A binder to this site on a Lactobacillaceae reductase has to reconcile two kinds of chemistry: covering exposed nonpolar side chains on helices, and satisfying the charged groups and backbone around them, which are costly to strip of water. No affinity measurements support what follows; structures and outcomes alike are predictions.

Target sequence: MLVRYRKDYQKIALGLLSLVKDLRKDNRFMEEMDWALANDWPIFLWKDMDDSHFIGIVILEIGDCYVLIRRLSFTPSERTGHNIFSLLDGVHDQYPHKRLMGTLATQPIISMWERNNE

Starting antibody Fv: VH: EVQLVESGGGLVKPGGSLRLSCAASGFTFDDYDMHWVRQTPEKRLEWVATIDDDGNYKYFPDSVKGRFTISRDNAKNSLYLQMNSLRAEDTAVYYCARALGPSSGYSPFIMGVWGQGTTVTVSS VL: DIVMTQTPLSLSVTPGQPASISCKSSQRLLGRKNFLDINWYLQKPGQSPQLLIYYNSIRHSGVPDRFSGSGSGTDFTLKISRVEAEDVGVYYCMQSLKLPLTFGGGTKVEIK

A model of the two together, with the target as the first chain:
Amino acid sequence: MLVRYRKDYQKIALGLLSLVKDLRKDNRFMEEMDWALANDWPIFLWKDMDDSHFIGIVILEIGDCYVLIRRLSFTPSERTGHNIFSLLDGVHDQYPHKRLMGTLATQPIISMWERNNE
Amino acid sequence: EVQLVESGGGLVKPGGSLRLSCAASGFTFDDYDMHWVRQTPEKRLEWVATIDDDGNYKYFPDSVKGRFTISRDNAKNSLYLQMNSLRAEDTAVYYCARALGPSSGYSPFIMGVWGQGTTVTVSS
Amino acid sequence: DIVMTQTPLSLSVTPGQPASISCKSSQRLLGRKNFLDINWYLQKPGQSPQLLIYYNSIRHSGVPDRFSGSGSGTDFTLKISRVEAEDVGVYYCMQSLKLPLTFGGGTKVEIK
């Protein structure tokens, strides 16, 4: 389930964000987190219901008609179709009148999620 | 063209060791999670190992855990499987496999590209 | 471990006729809305396996639209609407929901 970011989750949120390929170098995941917070971009963690651990993170940019999936990361063993699409379903439920869209990196999975909902 | 070429298979006695190699070409190797999958003489497919794109996360089934090690050299576009304490049931064709897409946008556990295989025979 | 059971073990099909291959999992592959973590591979004679279908129903690049995947719960099906000579080989399902990754035992498809 989606859980809104809070400062006491910072360590695990940074850990999940550090799994994103272009953010691993030069601790860029720290700058990305700071940038998202400075812009008030919503940050959510994905909680595994079975063992109550945070296994994923998503950073959103909210527009008038869209939600941009800026960053999406799961621990590698948890990057399944079930978890990814459940997270995207959760984001859509938060913003039911907006279209989900992705960056160059995230758009492929968004497109697959849209096809699966047809 | 994306290619994966395995090597290092051969005949080995029970308890022995082998090291398999997989040479990758035609794609940006360090963007992809990689796997080893084996095919038994009975034609069953068995997952053997997974390694993430920078080598930090490695996964194994219980049948090989503690005996097999997976590694990669991204500078050489190469994937390796070190097999120790080999048993007769490890006899198989070993395939190198690449994830469907780059690790940032796809599940690592969907094997989109497979190599040609290298044969390992464990026999007295 | 999730056990994947395929039926039939072999299939002889007249060219142009449909074929259907069943795969059953020992546990539900269910998400809340979707049954996404099942994939299908084809191994043609003398070749390595190749991906056909992923996320239950999405065709891999270059796979003809005569191939379709569907299913729910524990029961999944690969269909070939009109079998062609190039479709001969062994078909494997694979679950990608939980480690260890597990394959079905295979279904051999032949032309009559």

Numbering is sequential along each chain, with antibody residues marked VH or VL. Each variant is built on, and compared with, the incumbent, the best design so far.

## Variant 1: CDR-H2 and CDR-L1

With asparagine in place of VH Asp53, lysine in place of VH Asp54, alanine in place of VL Gly31 and phenylalanine in place of VL Leu36, the variant scores far below the start. No reliable pose emerges. Originally both aspartates pair with target Arg24, and VH Asp53 also with target Lys21. Removing two negative charges and adding a positive one probably creates repulsion, though the VL substitutions may contribute.

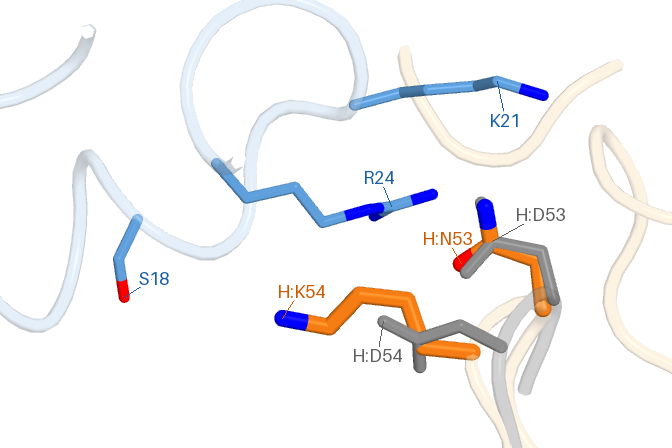
Substitutions to VH Asn53 and Lys54 near target Lys21 and Arg24, with old side chains gray, new ones orange and target residues blue. The close-ups each come from a single predicted structure, whose polar contacts are dashed; the text goes by what most predictions agree on, which may be fewer bonds.

## Variant 2: VH 109 and VL 55

Tyrosine in place of VH Phe109 with arginine in place of VL Tyr55 is computed to be strongly unfavorable. The complex cannot be modelled confidently. In the incumbent, the phenylalanine rests on target Ser77 and the tyrosine covers target Gly81, Phe85 and Met112, a nonpolar patch that plausibly suits arginine poorly.

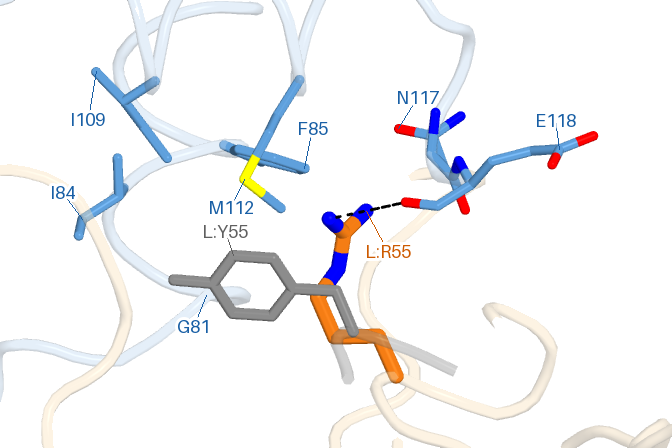
Arginine in place of VL Tyr55, with target Gly81, Phe85 and Met112.

## Variant 3: Four loops

This variant has valine in place of VH Asp54, tryptophan in place of VH Pro108, glutamine in place of VL Gly31 and asparagine in place of VL Tyr55, and scores below the incumbent. Valine touches target Arg24 but cannot form the salt bridge, tryptophan meets target Met112 instead of Arg79, and asparagine loses the tyrosine's patch. These losses apparently outweigh gains elsewhere, including a salt bridge from VL Arg32 to target Asp89.

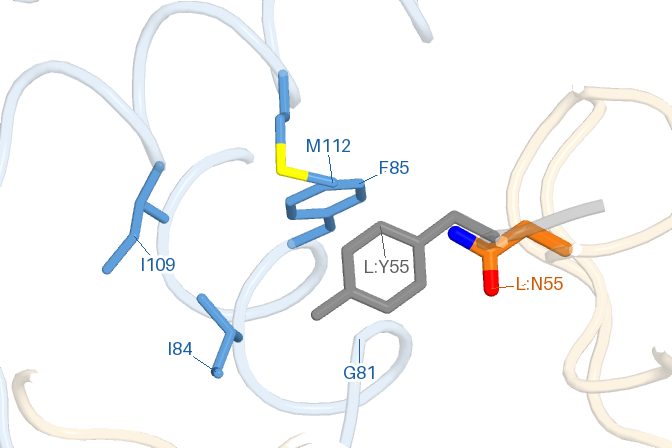
Asparagine in place of VL Tyr55, with target Gly81, Phe85 and Met112.

## Variant 4: VL 58

Phenylalanine in place of VL Ile58 is computed to be favorable and is carried forward. Isoleucine reaches only target Met112, while the ring extends to target Arg115 and Asn116 as well. Broader coverage of this helix is the likely benefit.

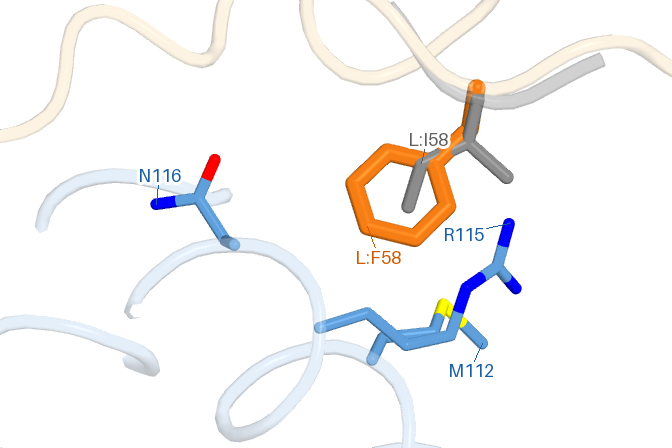
Phenylalanine in place of VL Ile58, with target Met112, Arg115 and Asn116.

## Variant 5: CDR-H1, CDR-H3 and CDR-L1

Tryptophan in place of VH Asp33, glycine in place of VH Ser104, proline in place of VL Leu30 and alanine in place of VL Leu36 together score above the incumbent, and all are kept. Tryptophan lies against target Pro76, where aspartate had no stable contact; aromatic faces often suit proline rings. Glycine only grazes target Ala105. Proline still touches target His82 but loses a backbone hydrogen bond, and alanine gives up target Gly81 and Phe85. Meanwhile VL Arg32 gains a salt bridge to target Asp89 and hydrogen bonds to target Asn116 and Asn117. No single substitution can be credited.

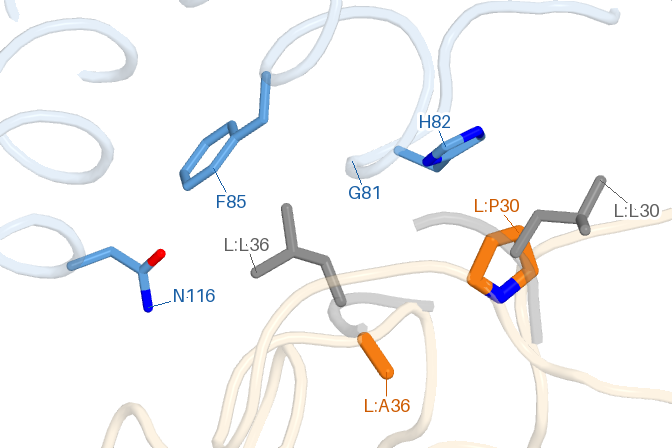
Substitutions to VL Ala36 and Pro30, with target Gly81, His82 and Phe85.

## Variant 6: VH 110

Valine in place of VH Ile110 scores about level with the incumbent and is not kept. Neither side chain steadily engages the target, which probably explains the indifference.

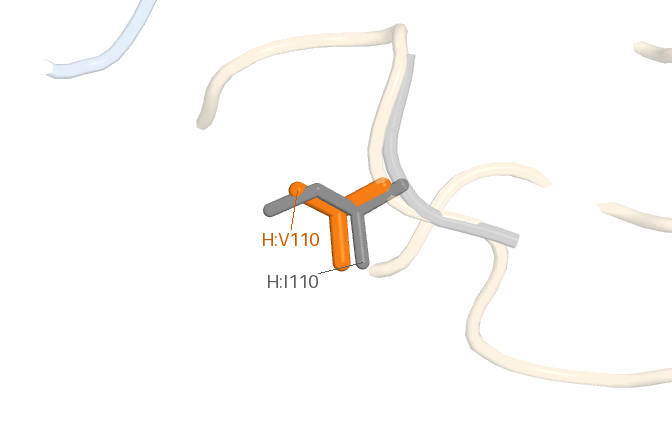
Valine in place of VH Ile110, with no target residue close enough to draw.

## Variant 7: VL 35

Leucine in place of VL Phe35 is computed to be roughly neutral, so phenylalanine stays. Leucine loses target Gly81 but still meets target Phe85 and Asn116, suggesting that an aromatic ring is dispensable here.

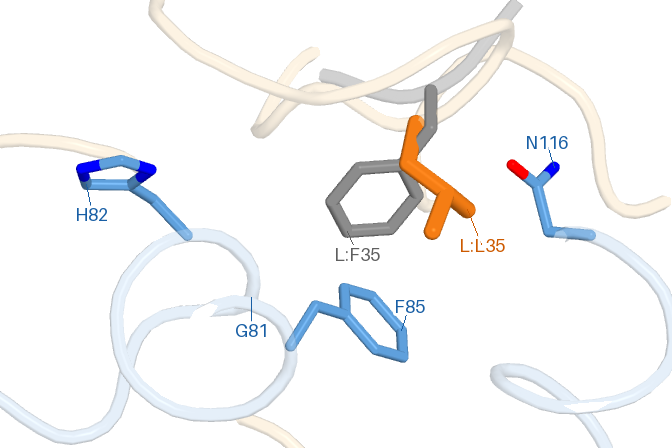
Leucine in place of VL Phe35, with target Gly81, Phe85 and Asn116.

## Variant 8: VH 109 and CDR-L1

Combining tyrosine in place of VH Phe109, leucine in place of VL Gly31, tyrosine in place of VL Phe35 and asparagine in place of VL Asp37 scores far below the incumbent. There is no dependable pose to inspect. VL Asp37 ordinarily hydrogen-bonds to the backbone of target Gly81 and His82 at the start of a helix, where a negative charge is generally welcome. Neutralizing it may be costly, but VH Tyr109, shared with variant 2, is also suspect.

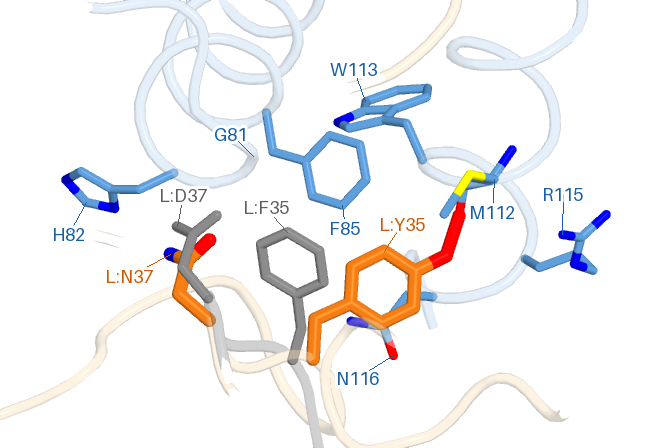
Substitutions to VL Tyr35 and Asn37, with target Gly81, His82 and Phe85.

## Variant 9: VH 100 and the VL loops

Phenylalanine in place of VH Leu100, arginine in place of VL Lys33, leucine in place of VL Phe35 and leucine in place of VL Asn56 are jointly computed to be unfavorable. Arginine gains a backbone hydrogen bond to target Asn116, and VL Leu35 sits as it did when tested alone. VH 100 and VL 56 make no stable target contact before or after. VL Tyr54 loses target Met112, but the contacts offer no clear explanation.

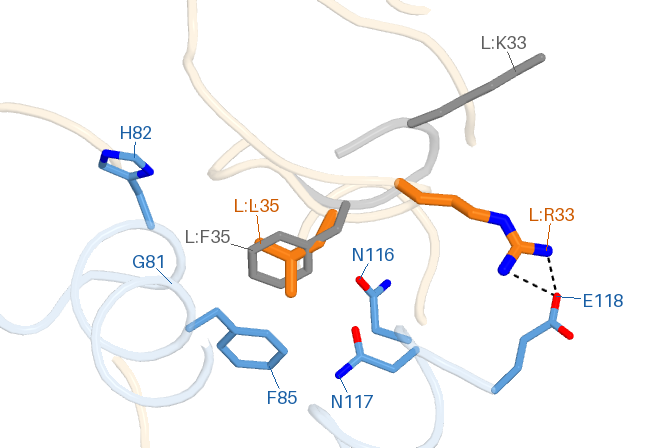
Substitutions to VL Leu35 and Arg33, with target Phe85 and Asn116.

## Variant 10: CDR-H1, CDR-L1 and CDR-L3

With glutamate in place of VH Asp31, isoleucine in place of VL Phe35, glutamate in place of VL Asp37 and proline in place of VL Ser96, the design scores far below the incumbent. VH 31 loses its salt bridge to target Lys21. VL Glu37 keeps the hydrogen bonds to the target backbone, though its extra length may strain the fit. Isoleucine makes the contacts leucine did; proline, like serine, just brushes target Thr80 but could distort its own loop.

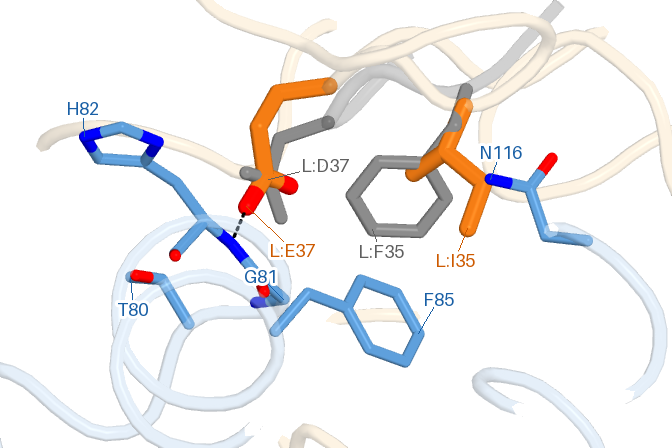
Substitutions to VL Glu37 and Ile35, with target Thr80, Gly81, His82 and Phe85.

## Variant 11: Three aromatics and VL 37

Arginine in place of VH Tyr106, isoleucine in place of VL Asp37, phenylalanine in place of VL Tyr55 and tyrosine in place of VL Phe58 are computed to be highly unfavorable together. The pose is uncertain. Judging from the incumbent, arginine would bring charge to target Leu72 and Ile84, and isoleucine's side chain cannot accept the aspartate's hydrogen bonds.

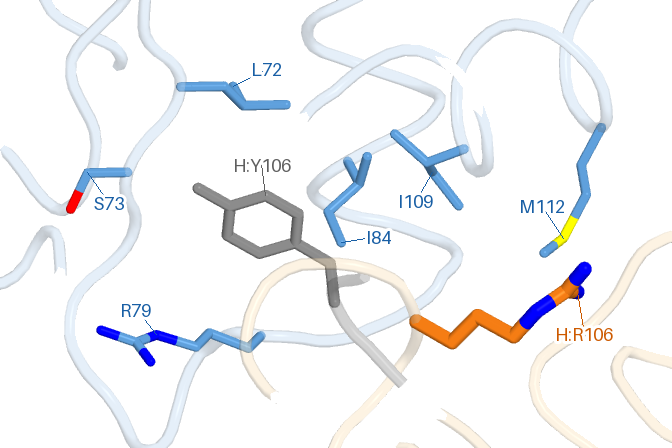
Arginine in place of VH Tyr106, laid onto the earlier design's pose, with target Leu72, Arg79 and Ile84.

## Variant 12: VH 108 and VL 54

Glutamate in place of VH Pro108 with methionine in place of VL Tyr54 scores above the incumbent and replaces it. Glutamate preserves proline's contact with target Arg79 and adds a salt bridge, while the framework methionine touches target Met112 as tyrosine did. VH Tyr59 and Tyr106 gain hydrogen bonds to the backbone of target Ser77 and Phe74, respectively. The charge pair is a plausible cause, but is not tested alone.

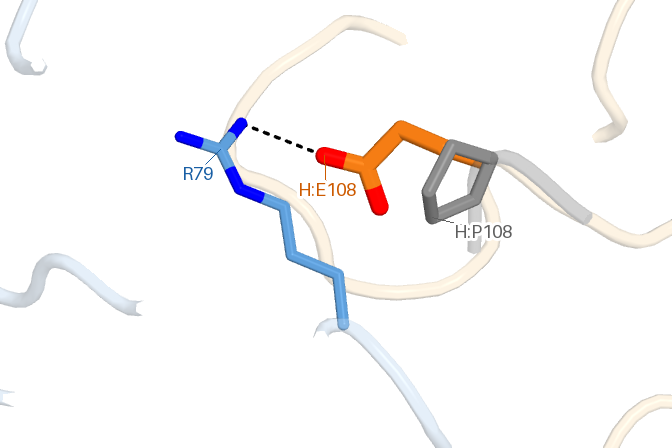
Glutamate in place of VH Pro108, with target Arg79.

## Variant 13: Two positions per chain

The set of leucine in place of VH Tyr59, glutamate in place of VH Gly105, tyrosine in place of VL Phe35 and isoleucine in place of VL Phe58 is computed to be unfavorable. Leucine loses both packing and hydrogen bonding at target Ser77, and isoleucine gives up target Arg115, undoing variant 4. Glutamate reaches target Pro108 and tyrosine trades target Gly81 for Asn116, seemingly without compensating.

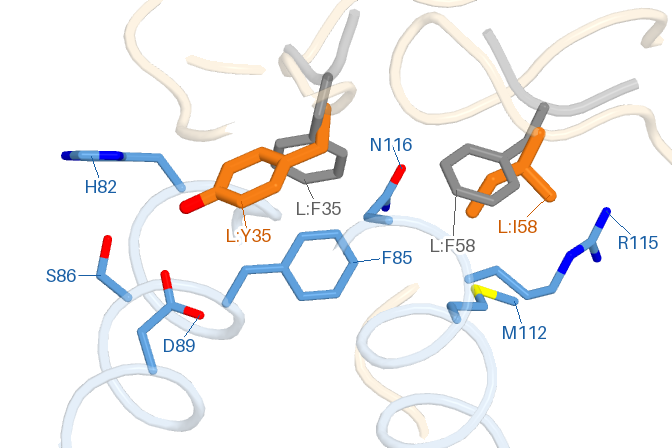
Substitutions to VL Tyr35 and Ile58, with target Phe85, Met112, Arg115 and Asn116.

## Variant 14: VH 106

Leucine in place of VH Tyr106 scores about the same as the incumbent, which stands. Leucine keeps contact with target Leu72, Phe74, Arg79 and Ile84 without the hydrogen bond to the target Phe74 backbone, so filling this space appears to matter more than the hydroxyl.

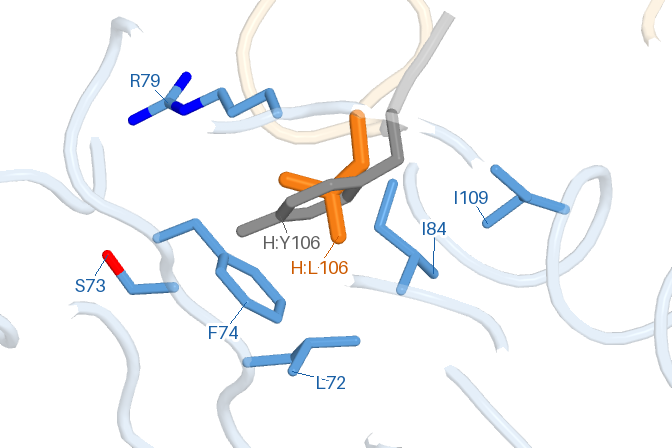
Leucine in place of VH Tyr106, with target Leu72, Phe74, Arg79 and Ile84.

## What the predictions favor

The best design is variant 12, which includes the substitutions of variants 4 and 5 and scores far above the start.

Its sequence: VH: EVQLVESGGGLVKPGGSLRLSCAASGFTFDDYWMHWVRQTPEKRLEWVATIDDDGNYKYFPDSVKGRFTISRDNAKNSLYLQMNSLRAEDTAVYYCARALGPSGGYSEFIMGVWGQGTTVTVSS VL: DIVMTQTPLSLSVTPGQPASISCKSSQRLPGRKNFADINWYLQKPGQSPQLLIMYNSFRHSGVPDRFSGSGSGTDFTLKISRVEAEDVGVYYCMQSLKLPLTFGGGTKVEIK

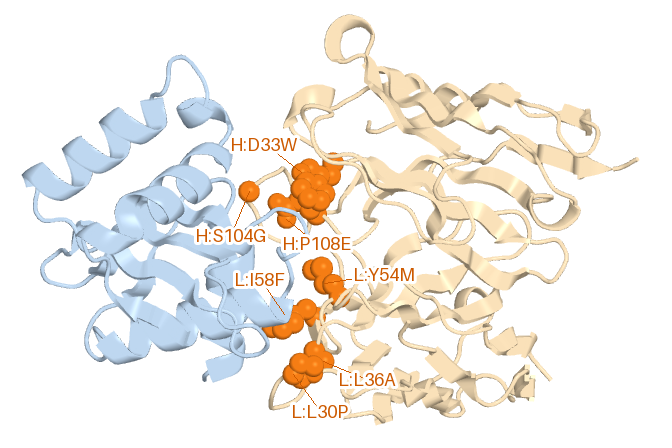
The final complex, with target pale blue, binder pale orange and side chains that differ from the start as orange spheres.

The predictions favor complementary charges: acids at VH 53 and 54 near target Lys21 and Arg24, glutamate at VH 108 against target Arg79, and arginine at VL 32 against target Asp89. Aspartate at VL 37 meets the backbone of target Gly81 and His82.

For packing, the best isolated evidence supports phenylalanine at VL 58, over target Met112 and Arg115. The preferred design also sets VL Tyr55 against target Met112, and aromatics at VH 33, 57, 59 and 109 along target Pro76 and Ser77. At VH 106 and VL 35, leucine serves about as well as the ring.

With the caveat that these changes are tested only in combinations, the predictions argue against removing the VH acids, replacing VL Asp37, adding a hydroxyl to VH Phe109, shrinking VH Tyr59 or VL Tyr55, and putting arginine against the nonpolar patches.